A minibinder against a head-tail adaptor protein

The starting design was a helical minibinder of 72 residues, with its first and third helices resting against strands and loops of the target, a head-tail adaptor protein from Pseudomonadota. Every structure and every effect on binding described here was computed, and none was measured.

The target sequence: MASKLPADGELNRRINLRLRTDVPNASMGTDEVYSAGIWRWAKKEPIRSIAIRAGENTGEEPTDLFWVRWASGTKPDDITLAHVIDFGGHRFRVLDTIDVDDLHQFTRITAKDLGVIDVP

The starting binder sequence: SNFSEAEKEKYFKKIKKIAEKAVKEHPGMSAKEQMKHLEKQPLSKKERAFVKYARESIIQEFLQLKKEAANQ

Co-folded model of the target and the binder:
Amino acid sequence: MASKLPADGELNRRINLRLRTDVPNASMGTDEVYSAGIWRWAKKEPIRSIAIRAGENTGEEPTDLFWVRWASGTKPDDITLAHVIDFGGHRFRVLDTIDVDDLHQFTRITAKDLGVIDVP
Amino acid sequence: SNFSEAEKEKYFKKIKKIAEKAVKEHPGMSAKEQMKHLEKQPLSKKERAFVKYARESIIQEFLQLKKEAANQ
Repeated sequence: MASKLPADGELNRRINLRLRTDVPNASMGTDEVYSAGIWRWAKKEPIRSIAIRAGENTGEEPTDLFWVRWASGTKPDDITLAHVIDFGGHRFRVLDTIDVDDLHQFTRITAKDLGVIDVP
Repeated sequence: SNFSEAEKEKYFKKIKKIAEKAVKEHPGMSAKEQMKHLEKQPLSKKERAFVKYARESIIQEFLQLKKEAANQ
């Protein structure tokens, strides 16, 4: 099924694609550490909610789609479920990526808004 | 469609420098007020087009700069 490609003019959101790792801390737990990331221009589009049946929600419902150029660092094989997108003071967890229409032009990233990044 | 990837980086860098100065000079303005002030500055035609193109990203830059300034 063909997907609608973003127009070049729609890549107007500057996002940071970062990798999360868990690093041991001195208290016998872990800290989340985020890479410096790579900055890319993206199209950002909220996903309109479809009504979901009560009790069947797994808690991983996507909230946003992002499109970036298909290029080094942003091909589907370069982006994992350990990645997040930082934009607008919010952090988005990557849920899925595809090469749109297998054309090697755009990567579409399905993500869930985790909320405001809490920086002391 | 209006800007290459290289042009976006060039113009965003320029706007970021202007925004840094504006936040320093007008620390009491909200990010929305800073955006209006930016739009009234003597920008080139291409710079004005870029501000419209990347408006949401520039607003977020103002919010980040104001947050950093509050931590001084």

Much of the interface gathered around the target's W41, which met binder residues K8, E9 and F12 from helix 1, and F50 and A54 from helix 3. Also on helix 3, Y53, E56 and S57 lay along the target's stretch from G9 to R14, while Q60 reached the target loop at G88.

The first mutant carried F12→W in binder helix 1, where phenylalanine had rested against the target's R14 and W41. The predicted effect on binding was neutral, so the starting design remained the current lead. Tryptophan touched the same residues, which suggested room for a larger ring but little use for it.

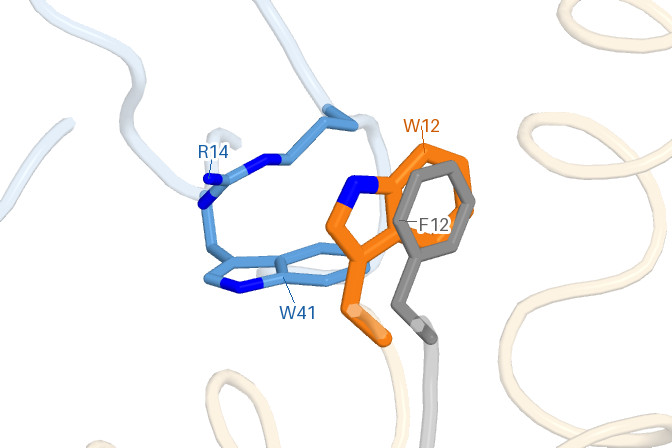
F12→W beside target R14 and W41, with the old side chain in gray, the new one in orange and target residues in blue. These views use one predicted model apiece and draw its polar contacts as dashes; the discussion ignores those that don't recur across predictions.

Next came E9→F. This binder glutamate had formed a salt bridge with the target's R14 and a hydrogen bond to its W41. The expected effect on affinity was detrimental. The mutant could not be placed reliably on the target, but a phenyl ring can supply neither polar interaction, which probably accounted for the loss.

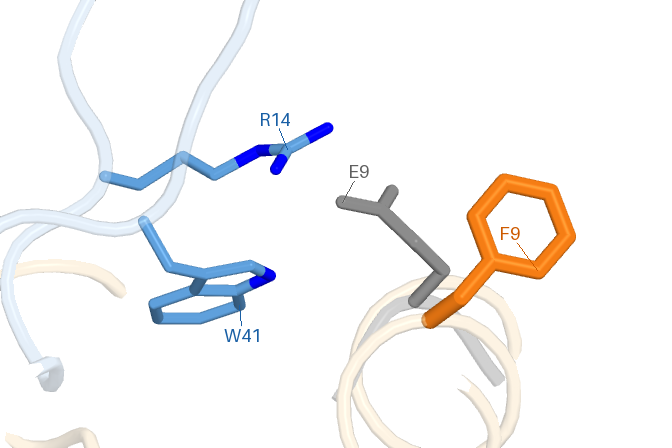
E9→F, shown with the target's R14 and W41.

E9→L exchanged that same partner of target R14 and W41 for an aliphatic side chain. This variant was predicted to lose a great deal of affinity, and its position was uncertain. With both hydrophobic replacements falling behind, the site seemed to need the carboxylate, and E9 stayed.

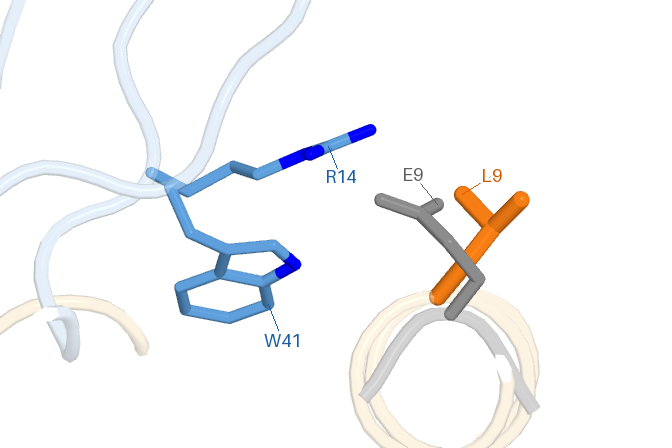
E9→L near R14 and W41 of the target.

With F12→P, proline replaced the binder ring that lay against target R14 and W41. The computed call was that binding went sharply down. No dependable arrangement emerged. Unlike tryptophan, proline gives up the aromatic surface, and because it lacks a backbone NH it may also have disturbed helix 1.

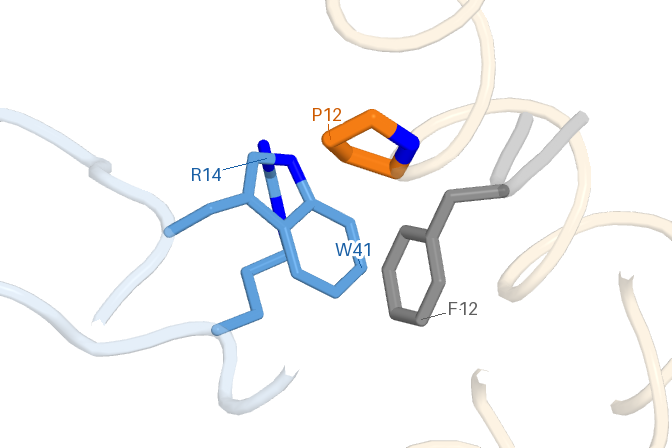
F12→P laid onto the earlier design's pose, with target R14 and W41.

In binder helix 3, Y53→F removed a hydroxyl. The tyrosine had leaned on target G9 and N12 and hydrogen-bonded to the backbone of target L11, while its own backbone bonded to N12. The variant showed improved predicted binding and became the current lead. Phenylalanine kept everything except the bond to L11. Perhaps that bond had not repaid the cost of taking the hydroxyl out of water, though the contacts alone did not explain the gain.

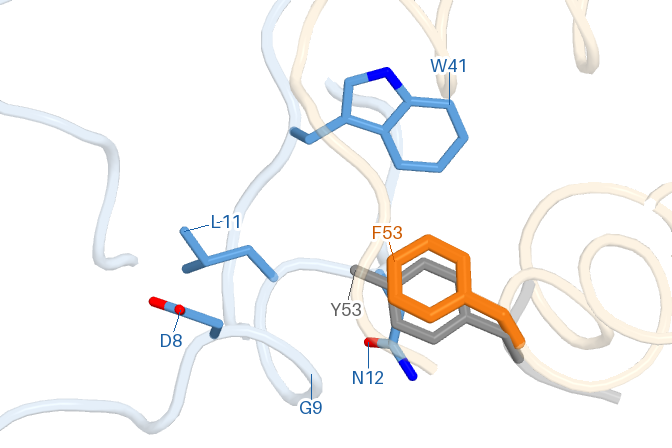
Y53→F among target residues D8, G9, L11, N12 and W41.

On that background, K8→E reversed a charge in helix 1. The lysine had lain against target W41 and donated a hydrogen bond to the backbone of target L11. Modelled binding deteriorated versus the current lead, leaving no trustworthy picture of the contacts. A likely reason was that a carboxylate cannot donate that bond.

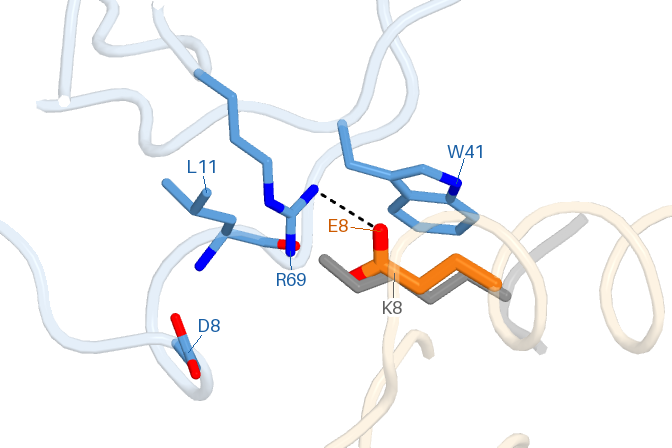
K8→E with the target's D8, L11, W41 and R69.

A54→N put a larger, polar side chain where the binder's alanine had touched target W41. When its effect on binding was computed, the call was strongly unfavorable. The complex was poorly defined, but plausibly a space suited to a methyl group could not take an amide.

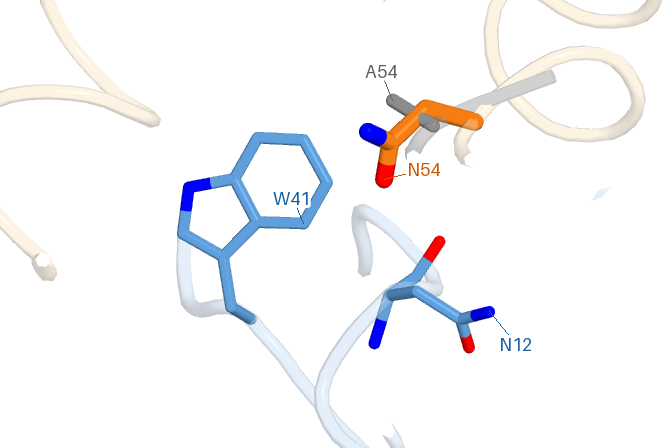
A54→N next to target N12 and W41.

K8→F placed an aromatic ring where the binder's lysine had spanned target W41 and the L11 backbone. The predicted effect on affinity was severely detrimental, and how this mutant sat was unclear. Although a ring can pack against tryptophan, it presumably could not stand in for lysine's flexible reach and hydrogen-bonding tip.

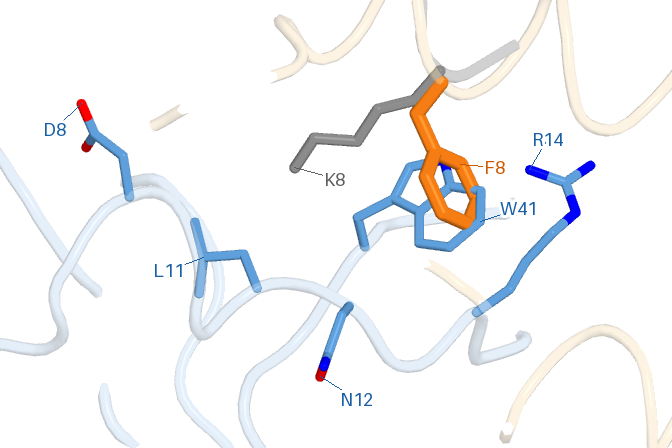
K8→F laid onto the earlier design's pose, with target D8, L11, N12, R14 and W41.

Farther along helix 3, Q60→L replaced a glutamine that touched target G88. This variant was expected to keep about the same affinity, and it was not carried forward. Leucine met target F87 as well as G88, but elsewhere a salt bridge between binder E5 and target R69 disappeared. The two changes may have offset each other.

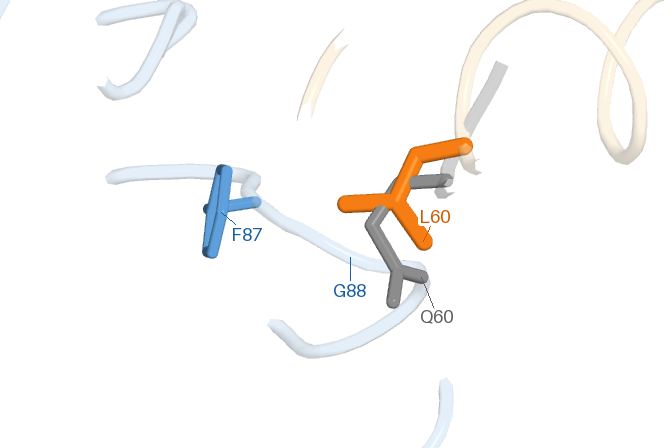
Q60→L beside the target's F87 and G88.

F53→E introduced a charge where the binder's phenylalanine had covered target G9 and N12. Here the prediction was that binding fell steeply. The new contacts could not be read with confidence. Glycine has no side chain and lets a flat ring lie close to the backbone, a setting that probably offered a carboxylate little in return for shedding water.

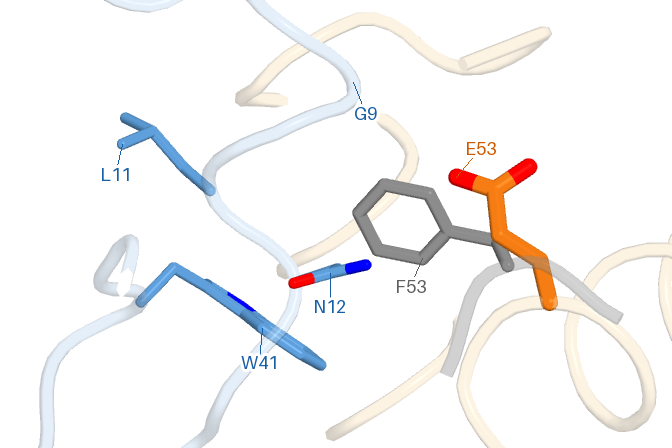
F53→E with target G9, L11, N12 and W41.

E5→D shortened the helix 1 glutamate that lay against target R69 and formed a salt bridge with it. The variant showed essentially unchanged predicted binding, so E5 stayed. Aspartate preserved both interactions, while binder K8 now sat near the similarly charged R69. Either length of acid appeared to serve.

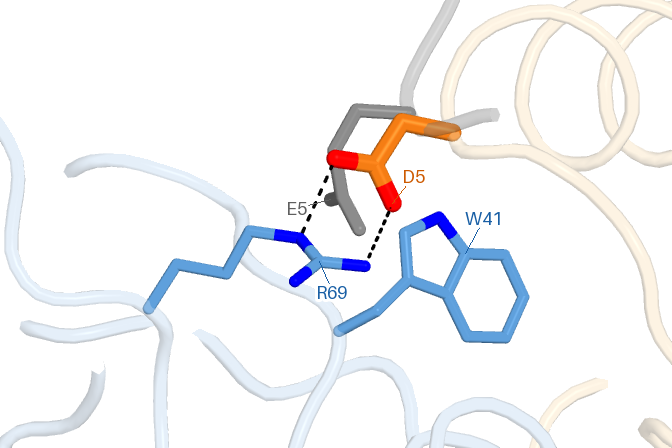
E5→D near the target's W41 and R69.

Q60→N kept the amide of the binder residue touching target G88 but shortened it by one carbon. Computed binding improved over the current lead, and N60 was carried forward alongside F53. Asparagine still touched G88, so the contacts offered no clear explanation. A shorter, less flexible amide may simply have fitted this loop more easily.

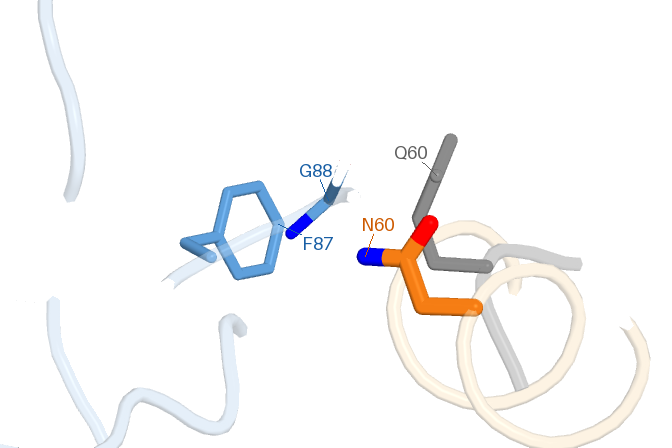
Q60→N, shown with target F87 and G88.

K8→V put a short, branched side chain in place of the binder lysine that contacted target W41 and L11. Its effect on binding was predicted to be highly unfavorable. Valine still touched W41, as binder S57 now did too, but the hydrogen bond to L11 was gone. Glutamate, phenylalanine and valine all lack lysine's side-chain donor, which pointed to that bond as a shared cause of the losses.

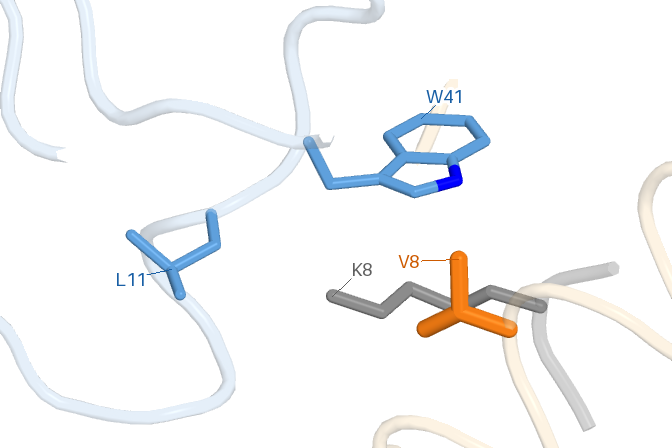
K8→V beside L11 and W41 of the target.

A54→M set a long, nonpolar side chain where the binder's methyl group had met target W41. The expected effect on affinity was very detrimental, and the mutant found no well-defined seat. Since polar asparagine and nonpolar methionine both fared badly, size was the likelier problem.

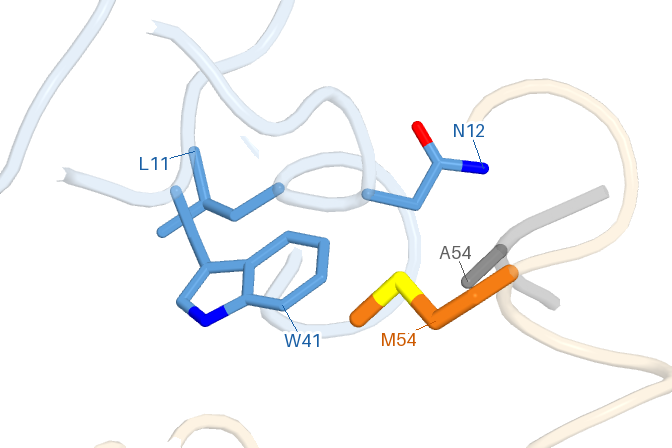
A54→M among target L11, N12 and W41.

S4→T added a methyl group in the binder loop before helix 1, where serine had made no lasting contact with the target. The variant was predicted to retain roughly the same affinity and was not adopted. Threonine made no lasting contact either, consistent with a position outside the interface.

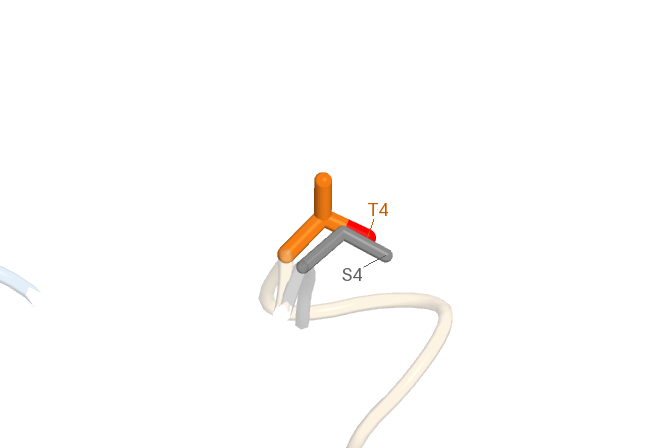
S4→T, with no target residue close enough to be drawn.

Q64→L changed a helix 3 glutamine that likewise had no stable partner on the target. The computed call was that binding went up substantially, and this mutant became the current lead. Leucine settled against target W39. Binder S57 also gained packing against target R14 and W41, and binder N60 against target F87, although binder E56 lost its salt bridge to target R13. The new hydrophobic contact probably extended the interface and helped seat the helix more closely.

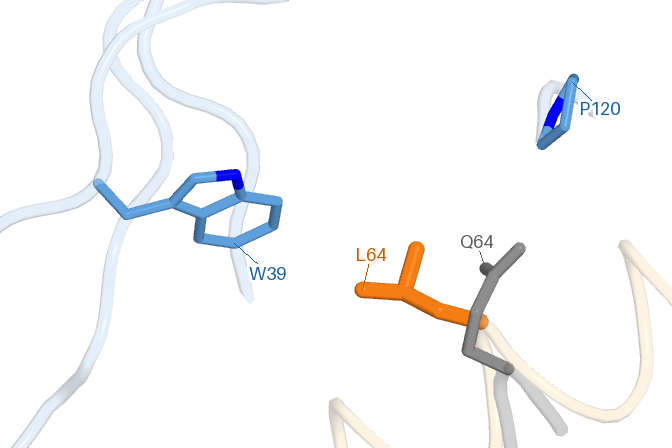
Q64→L with the target's W39 and P120.

F53→Q put a neutral amide in place of the binder ring lying over target G9 and N12. The variant showed reduced predicted binding, so F53 stayed. Glutamine kept the G9 contact and the backbone hydrogen bond to N12, but no longer packed against N12. Binder E56 also lost contact with target F87, and binder L63 with target G88. Together with the glutamate result, this suggested that a ring here helped hold helix 3 in place.

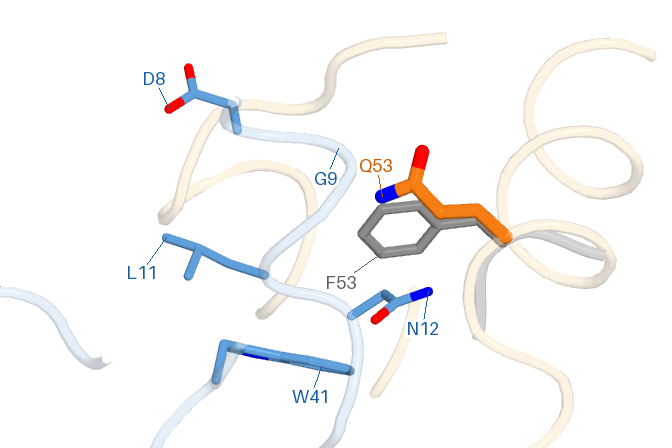
F53→Q among target D8, G9, L11, N12 and W41.

The best design overall combined Y53→F, Q60→N and Q64→L. It was predicted to bind far better than the starting design, and its interface was modelled with confidence.

Its sequence: SNFSEAEKEKYFKKIKKIAEKAVKEHPGMSAKEQMKHLEKQPLSKKERAFVKFARESIINEFLLLKKEAANQ

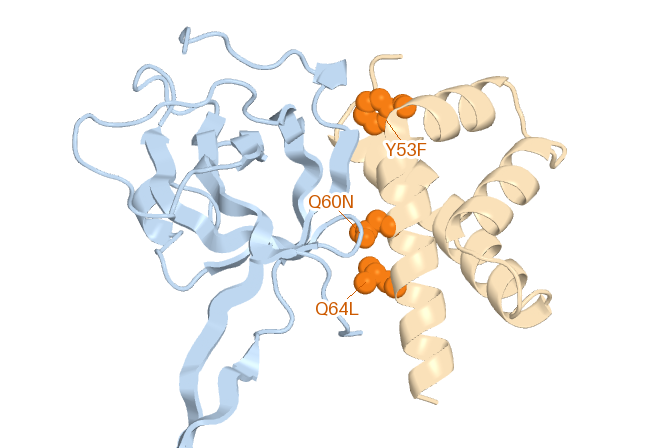
The whole final complex, with the target in pale blue, the binder in pale orange and the side chains that differ from the start as orange spheres.

Taken together, the predictions favored a binder that surrounded the target's W41 and satisfied the polar groups beside it. On binder helix 1, that meant lysine at 8 to reach the target's L11 backbone, glutamate at 9 for its R14 and W41, an aromatic ring at 12, and either acid at 5 facing its R69.

On binder helix 3, they favored phenylalanine at 53 over target G9 and N12, a small alanine at 54 against W41, and hydrophobic leucine at 64 against W39. Position 60 did best with the short amide of asparagine, which in the final complex touched target F87 and G88 and hydrogen-bonded to the G88 backbone. Binder F50, E56 and S57 also lined the interface, and N2, L63 and K67 made contacts at its edges, but none of these was varied.

The predictions weighed against hydrophobic side chains at binder position 9, loss of the lysine at 8, proline at 12, glutamate or glutamine at 53, and extra bulk at 54.